# Designing a nanobody against an XRE-family antidote protein

The target is a plasmid maintenance system antidote protein of the XRE family, from Geovibrionaceae; the sequence may represent a single domain. The binding site combines helical surfaces with neighbouring loops.

Target: MFDRSKITRELSHPGEILKDIYIADTPGLTQQKLAYALGVSFRTINQICNKHRGVTPEVAVRLAKYFNTSPELWLNLQMSYDLQKAERTVDVSNIKPMAV

Starting nanobody: QVQLQESGGGLVQPGGSLRLSCAASGDIDDFFRYGWYRQAPGHQRELVAVKIDRRPPTYTESVKGRFTISRDNARKMVYLQMNSLKPEDTAVYYCNAYVINSVGGFVGIYKYWGQGTQVTVSS

Predicted structure:
């Protein structure tokens, strides 16, 4: 039984959490400096922060190391965001459930 | 739906104390980041205190040693203890929280603001 239909608000993209909490709470940290510290391109960090790119498992591991979080923080946020969006946009009316 | 509701504001003389409370109603698992902001007439909203996870709280310089942020996890409450109040502390105080929630297999972090509570320190 799924209660996801009761969630009307769009879930936060992990990029919002990265930008508005982790970068914003770290004095002097910029997206450019973060990209350098993580060993990824500036474009990768910028597109994540602007919600144009998702957080992959590799990036989640790098973020977790840098910010002392779990990688699961980033991946669970990404999975939840993506699943909500897919459930609201993908047309499944032509798919019949398998008989059980 | 989560809502934040502040209480405990009021009129107090300089040197007095107030304890602000912020109640989170609705279905939340925990606070991820919580804090207090204030806004005086004609000024921008400014940070007063913020707490994230196990890190020590951060306070704006003008309130260090006088204000203490805390929480009660069981009651989903956030507090601001304000001691040695000064006229300069007069403002509307806002609770701000990022809450973590698991609903229907989703995990999310959501930002909420309270409606504000007036604190007036008469000179």
């Amino acid at each position: 039984m799924f209660d996801r239909s009761k969630i009307t608000r769009e879930l936060s993209h992990p990029g919002e959490i990265l930008k508005d909490i982790y970068i914003a709470d770290t004095p002097g940290l910029t997206q450019q400096k973060l990209a350098y510290a993580l060993g990824v391109s500036f474009r990768t960090i910028n597109q994540i922060c602007n919600k144009h790119r998702g957080v992959t498992p590799e990036v989640a591991v790098r973020l977790a190391k840098y910010f002392n979080t779990s990688p699961e923080l980033w991946l669970n946020l990404q999975m939840s965001y993506d699943l909500q969006k897919a459930e609201r946009t993908v047309d499944v009316s032509n798919i019949k459930p398998m008989a059980v | 739906q989560v809502q934040l509701q502040e209480s405990g504001g009021g009129l107090v003389q300089p040197g007095g104390s107030l304890r602000l409370s912020c109640a989170a109603s609705g279905d939340i698992d925990d606070f991820f980041r919580y804090g207090w902001y204030r806004q005086a007439p004609g000024h921008q909203r400014e940070l007063v205190a913020v707490k994230i996870d196990r890190r020590p709280p951060t306070y704006t310089e003008s309130v260090k040693g006088r204000f203490t942020i805390s929480r009660d996890n069981a009651r989903k409450m956030v507090y601001l203890q304000m001691n040695s109040l000064k006229p300069e502390d007069t403002a509307v105080y806002y609770c701000n929280a990022y809450v973590i929630n698991s609903v229907g297999g989703f995990v999310g972090i959501y930002k909420y603001w309270g409606q504000g509570t007036q604190v007036t320190v008469s000179s």

Numbering is sequential along each chain, and substitutions are always in the binder. Each variant is made from and compared with the template, the best design so far. All structures and binding outcomes are predictions from modelled interfaces, not measurements.

## Variant 1

Problem: Is Y98I+G104H predicted to harm or help the complex?

Solution: Harm it, severely. In the template's CDR3, Tyr98 rests on target Ile21 and Gly104 grazes target Arg4. The variant cannot be placed reliably, so neither substitution can be singled out.

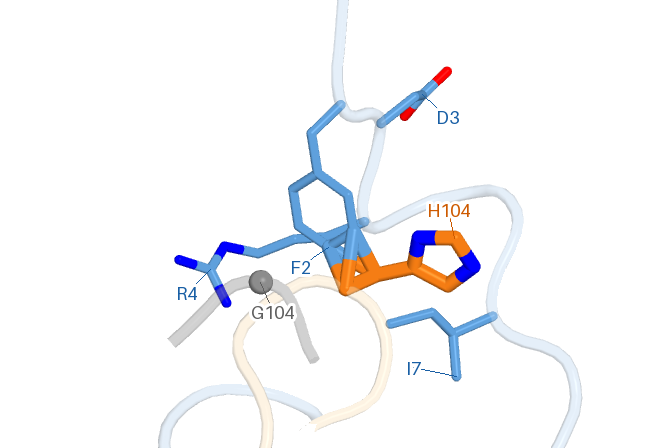
G104H near target Phe2, Asp3, Arg4 and Ile7, with the old side chain gray, the new one orange and target residues blue. Each close-up shows one of several predicted models, with close polar atoms joined by dashes; the discussion ignores those that don't recur across predictions.

## Variant 2

Problem: Might V107L be expected to bind more poorly?

Solution: No; it should bind better, and it becomes the template. Leucine keeps this CDR3 position's contact with target Asn76 and backbone hydrogen bond to Ser80, and also reaches Leu77. The added hydrophobic packing probably outweighs a lost backbone hydrogen bond from binder Lys111 to target Arg9.

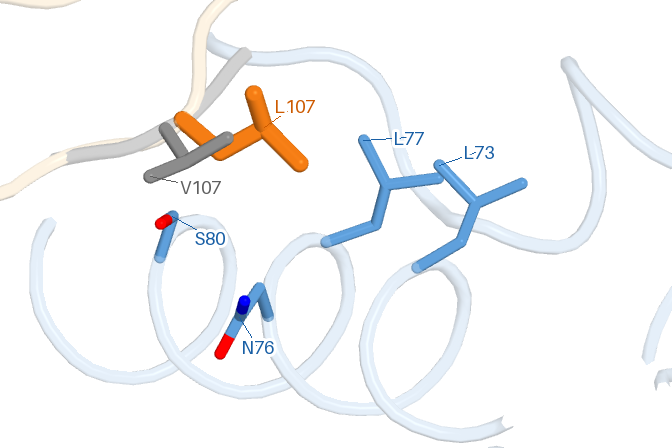
V107L beside target Leu73, Asn76, Leu77 and Ser80.

## Variant 3

Problem: Only predicted improvements fit the budget. Does D53L+Y112W qualify?

Solution: It doesn't; predicted binding goes down. Asp53 in CDR2 skims target Tyr22, whereas leucine finds no lasting partner. At CDR3 position 112, tryptophan only brushes target Arg9, as tyrosine does. Binder Ile52 shifts from target Tyr22 to Ile21 and Asp25, but the cause of the decline is unclear.

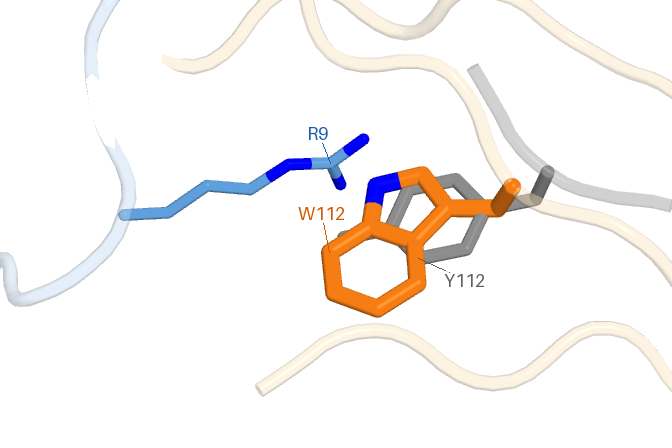
Y112W near target Arg9.

## Variant 4

Problem: Up, down or flat: predicted binding after F106G+L107P?

Solution: Far down, with no dependable model of the complex. The template's Phe106 lies against target Arg4, Ile7, Leu11, Ser80, Leu83 and Gln84. Glycine removes that side chain, while proline restricts the neighbouring backbone and lacks an amide hydrogen. Either could disrupt CDR3.

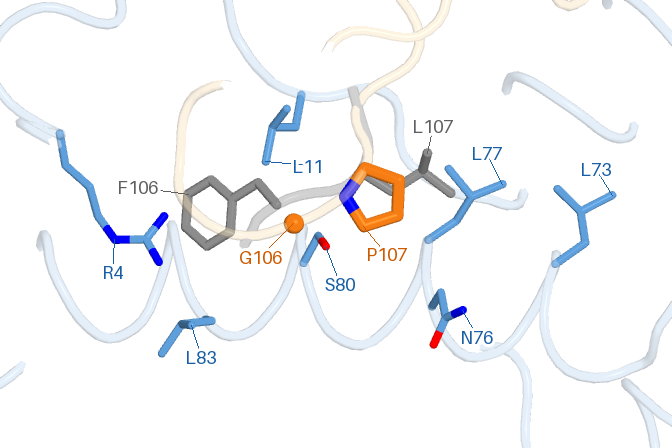
F106G+L107P among target Arg4, Leu11, Asn76, Leu77, Ser80 and Leu83.

## Variant 5

Problem: Evaluate the effect of R33G on predicted affinity.

Solution: It decreases sharply. Arg33 in CDR1 leans on target Ile21 and forms a salt bridge with Asp25. Glycine does neither, and rearranged CDR2 contacts do not compensate. Both arginine's length and its charge probably matter.

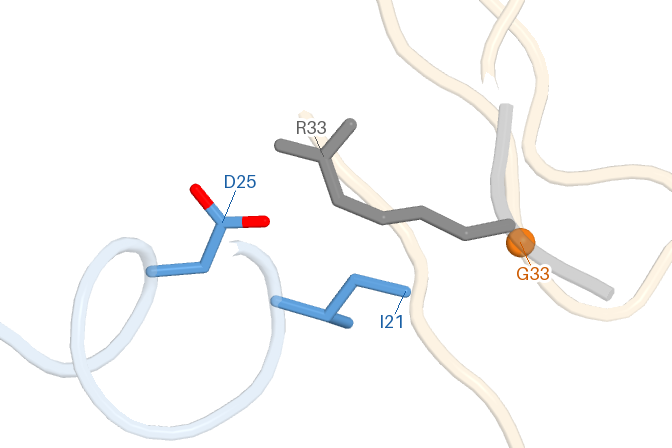
R33G beside target Ile21 and Asp25.

## Variant 6

Problem: In what direction, if any, would Y110E move predicted binding?

Solution: It stays about level, so the template stands. Tyr110 in CDR3 lies against target Arg9; glutamate instead hydrogen-bonds to target Ser12, including its backbone. The polar contacts seem to offset the lost packing.

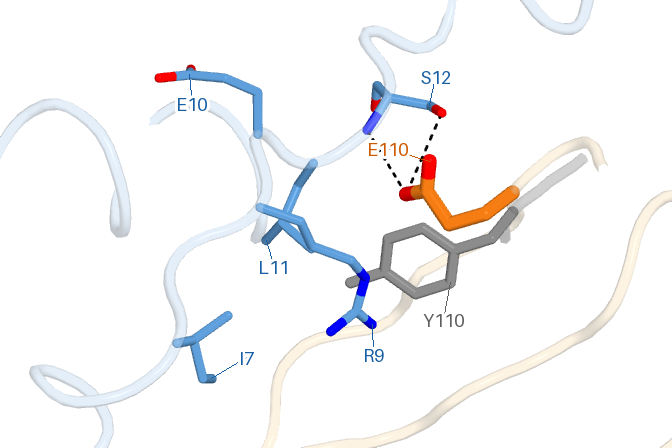
Y110E near target Arg9, Leu11 and Ser12.

## Variant 7

Problem: Is Y110S harmful or helpful to the modelled complex?

Solution: Harmful. Serine gives up target Arg9 and only grazes Leu11, apparently too short to make glutamate's compensating bonds. Binder Gly104 also loses its backbone hydrogen bond to target Arg4.

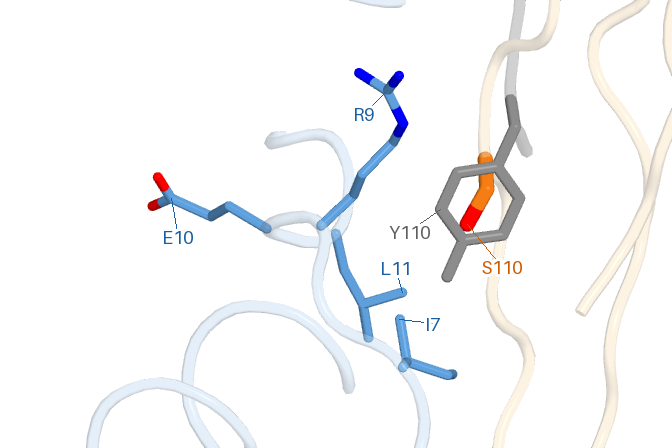
Y110S near target Arg9, Glu10 and Leu11.

## Variant 8

Problem: Might I109W+Y112L be expected to weaken binding?

Solution: Yes, much poorer binding is expected, and no reliable arrangement emerges. Ile109 in CDR3 nestles against target Ile17 and Leu77, with its backbone hydrogen-bonded to Ser12. Tryptophan may be too bulky there, although the change at the more peripheral Tyr112 could contribute.

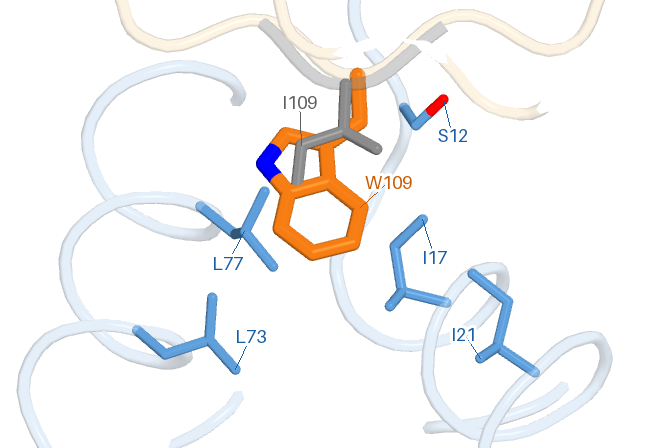
I109W among target Ser12, Ile17, Ile21 and Leu77.

## Variant 9

Problem: Does R55E+G104E earn a place in a budget reserved for predicted gains?

Solution: It doesn't; predicted binding plunges, leaving no trustworthy placement. The template's Arg55 in CDR2 touches target Tyr22 and hydrogen-bonds to the Phe67 backbone, while the Gly104 backbone bonds to target Arg4. Reversing the charge at 55 or replacing a flexible glycine could each be responsible.

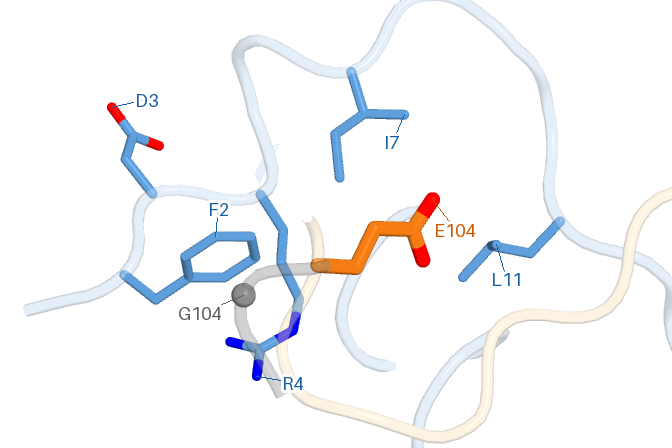
G104E near target Asp3, Arg4, Ile7 and Leu11.

## Variant 10

Problem: Does modelled binding go up, go down or stay flat after F32L+G108A?

Solution: Up; this is the new template. In CDR1, Phe32 contacts target Ile17, Ile21, Tyr22 and Leu73, while leucine retains only Ile21. Ala108 in CDR3 skims target Leu11 just as glycine does, and binder Ile52 gains contact with target Ile21. These contacts do not readily explain the gain; alanine might steady the loop, but neither substitution is tested alone.

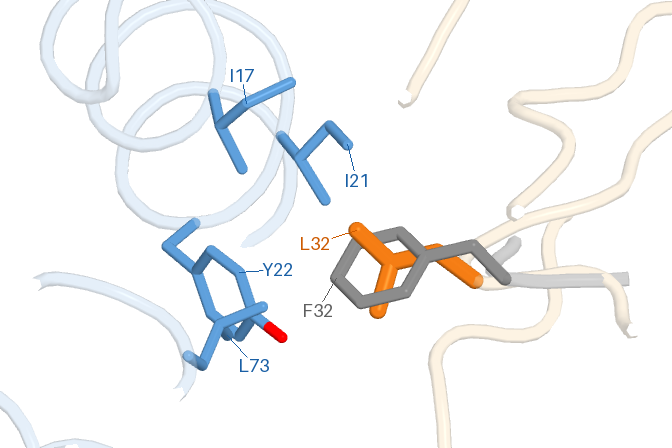
F32L beside target Ile17, Ile21, Tyr22 and Leu73.

## Variant 11

Problem: Evaluate how R55L+F106L affects computed affinity.

Solution: It increases, and the pair joins the template. Position 55 trades a hydrogen bond with target Thr26 for packing against Tyr22 and Phe67, aromatic partners that suit leucine. Leu106 keeps target Arg4, Leu11, Ser80 and Leu83, exchanging Gln84 for Met79. Binder Leu32 and Thr58 also reach target Tyr22 and Pro27, respectively. Better hydrophobic fit is a plausible reason, though the credit cannot be divided.

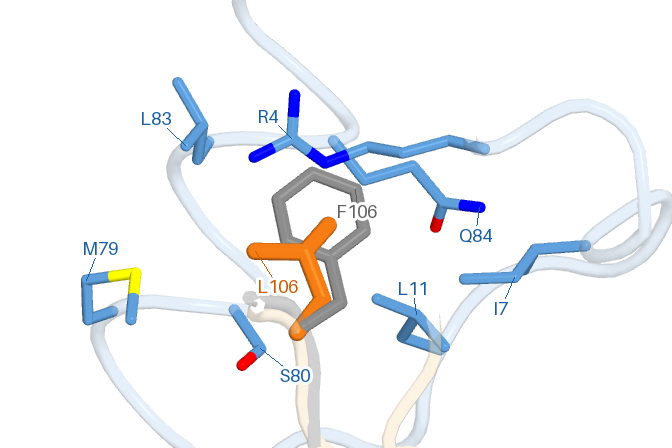
F106L among target Arg4, Leu11, Met79, Ser80, Leu83 and Gln84.

## Variant 12

Problem: Which way, if any, is D53E+R54N expected to move binding?

Solution: Neither way appreciably, so the template is kept. In CDR2, Glu53 loses aspartate's faint contacts with target Tyr22 and Thr69. Asn54 touches target Asn68, as arginine does, and adds hydrogen bonding to it. Such bonds may gain little when they merely replace bonds to water.

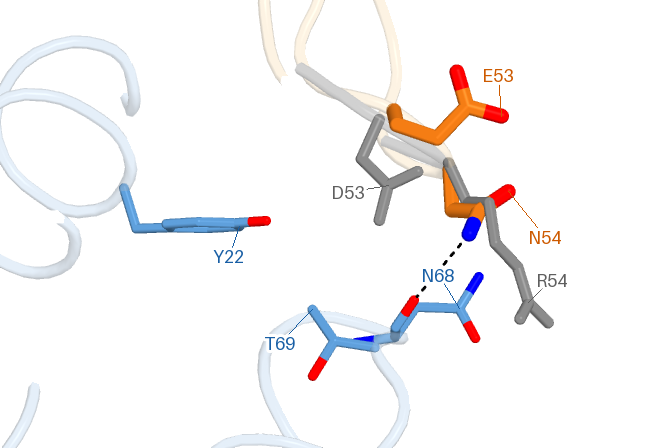
D53E+R54N near target Tyr22, Asn68 and Thr69.

## Variant 13

Problem: Is D27N+I52Q predicted to be harmful or helpful?

Solution: Very harmful. Position 27 in CDR1 has no stable target contact before or after. Ile52 sits against target Ile21, Tyr22 and Asp25; glutamine keeps Tyr22 and hydrogen-bonds to Asp25 but loses Ile21. Binder Leu55 also leaves target Tyr22 and Phe67. A polar amide may unsettle this hydrophobic cluster, though an indirect effect of D27N remains possible.

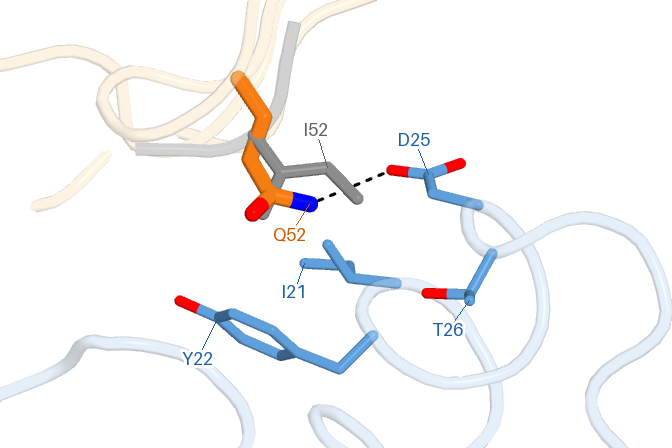
I52Q beside target Ile21, Tyr22, Asp25 and Thr26.

## Variant 14

Problem: Might L32R+I52L be expected to bind less well?

Solution: Yes, poorer binding is expected. Arg32 abandons target Ile21 and Tyr22 for Leu73, while Leu52 keeps Ile21 and Tyr22 but loses Asp25. Binder Leu55 slips off target Tyr22. Charge in a nonpolar patch, altered branching at 52, or both may be to blame.

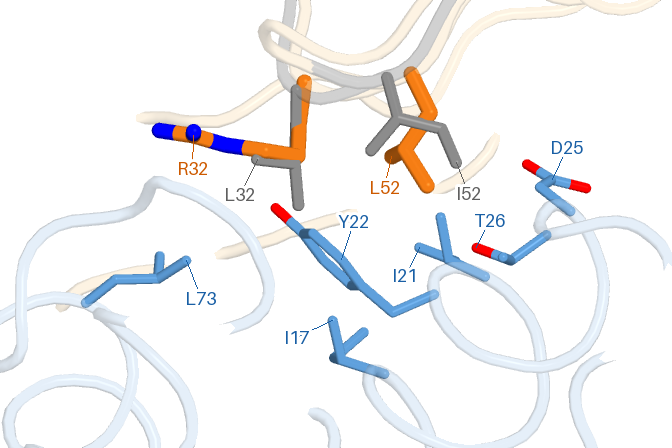
L32R+I52L among target Ile21, Tyr22, Asp25 and Leu73.

## Variant 15

Problem: The budget covers only expected improvements. Does L106N+Y110E qualify?

Solution: It doesn't; predicted binding falls, even though Glu110 stays against target Arg9 and adds a salt bridge. Asn106 keeps target Leu11 and Ser80 and gains Ile7, but loses Arg4, Met79 and Leu83. Binder Ile109 loses its backbone bond to target Ser12. Since Y110E alone is neutral on an earlier template, polar Asn106 is the likelier cause.

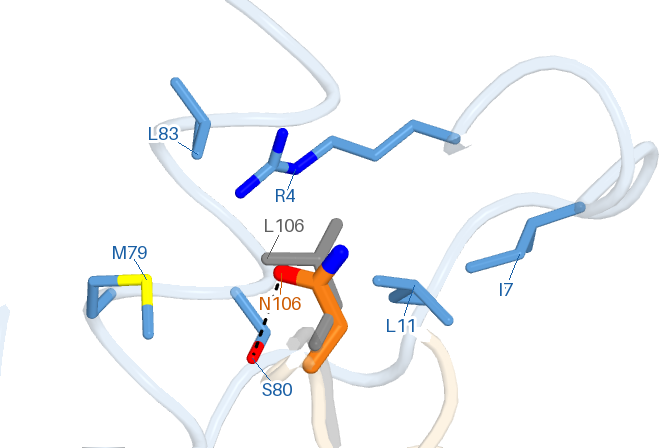
L106N among target Arg4, Ile7, Leu11, Met79, Ser80 and Leu83.

## Variant 16

Problem: Up, down or flat: expected binding after L32F+Y112F?

Solution: Down. Phe32 adds target Ile17 and Leu73 to leucine's Ile21 and Tyr22, and Phe112 settles against target Arg9, which tyrosine only brushes. The contacts do not explain the decline: touching more of the target need not mean a better fit.

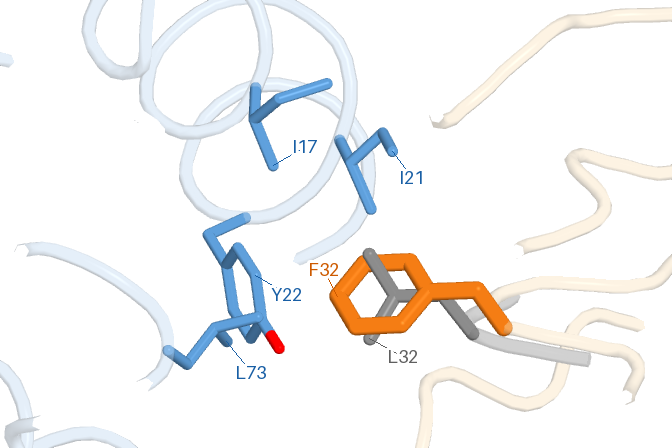
L32F beside target Ile17, Ile21, Tyr22 and Leu73.

## Variant 17

Problem: Evaluate the predicted effect of L32P+Y112A on affinity.

Solution: Affinity decreases in the model. Pro32 loses target Ile21 and merely skims Tyr22, and Ala112 loses the light touch on target Arg9. Binder Leu55 leaves target Tyr22, and binder Ile109 loses its bond to target Ser12. Both loops may loosen, despite a new hydrogen bond from binder Asp53 to target Tyr22.

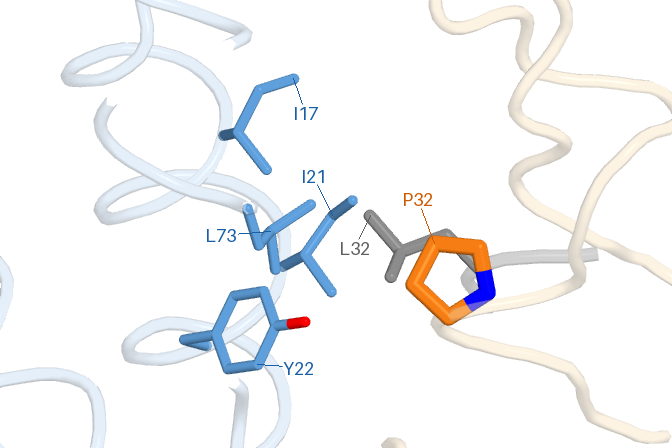
L32P near target Ile17, Ile21, Tyr22 and Leu73.

## Variant 18

Problem: In what direction, if any, would L106E+A108Y move modelled binding?

Solution: Steeply downward. Of leucine's target partners, Glu106 keeps only Ser80. Tyr108 presses against target Leu11, which alanine just grazes, but binder Val103 loses target Ile7 and binder Gly104 loses its bond to target Arg4. A charge facing hydrophobic residues and added bulk nearby could both displace CDR3.

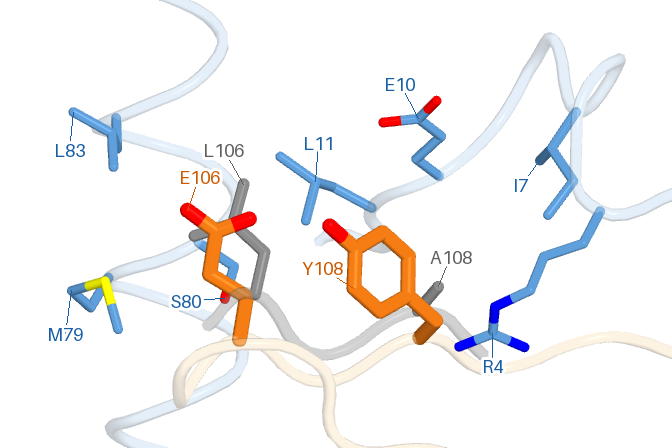
L106E+A108Y among target Arg4, Ile7, Leu11, Met79, Ser80 and Leu83.

## What this target wants

The best design is variant 11, carrying F32L+R55L+F106L+V107L+G108A. It is predicted to bind far better than the starting nanobody, with a confidently modelled interface.

Final nanobody: QVQLQESGGGLVQPGGSLRLSCAASGDIDDFLRYGWYRQAPGHQRELVAVKIDRLPPTYTESVKGRFTISRDNARKMVYLQMNSLKPEDTAVYYCNAYVINSVGGLLAIYKYWGQGTQVTVSS

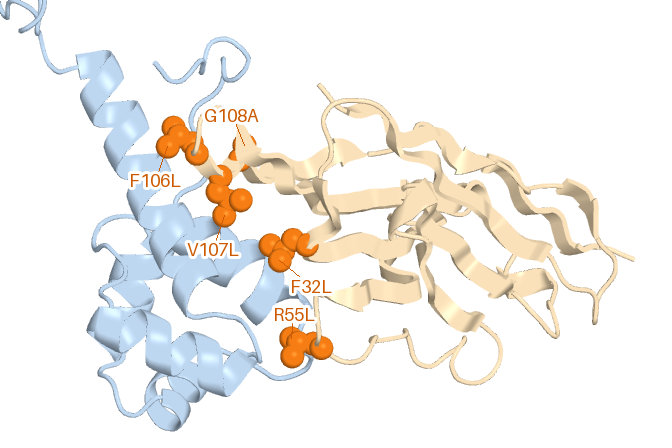
The whole final complex, with the target pale blue, the binder pale orange and side chains that differ from the start as orange spheres.

The predictions favor medium-sized aliphatic side chains on two patches. Binder Leu32, Ile52 and Leu55 gather around target Ile21, Tyr22 and Phe67, with binder Tyr98 also on Ile21 and binder Arg33 supplying the salt bridge to target Asp25. In CDR3, Leu106 covers target Leu11, Met79 and Leu83, Leu107 reaches target Leu77, and Ile109 meets target Ile17 and Leu77. Backbone hydrogen bonds from binder positions 104, 107 and 109 hold target Arg4, Ser80 and Ser12, respectively.

The models also favor small residues at binder positions 104 and 108, while tolerating tyrosine or glutamate at 110 and the polar pair tried at 53 and 54. They argue against removing Arg33 or shortening position 110 to serine. More tentatively, since the evidence comes from paired substitutions, they disfavor polar or charged side chains at 32, 52 and 106, proline at 32 or 107, and extra bulk at 109.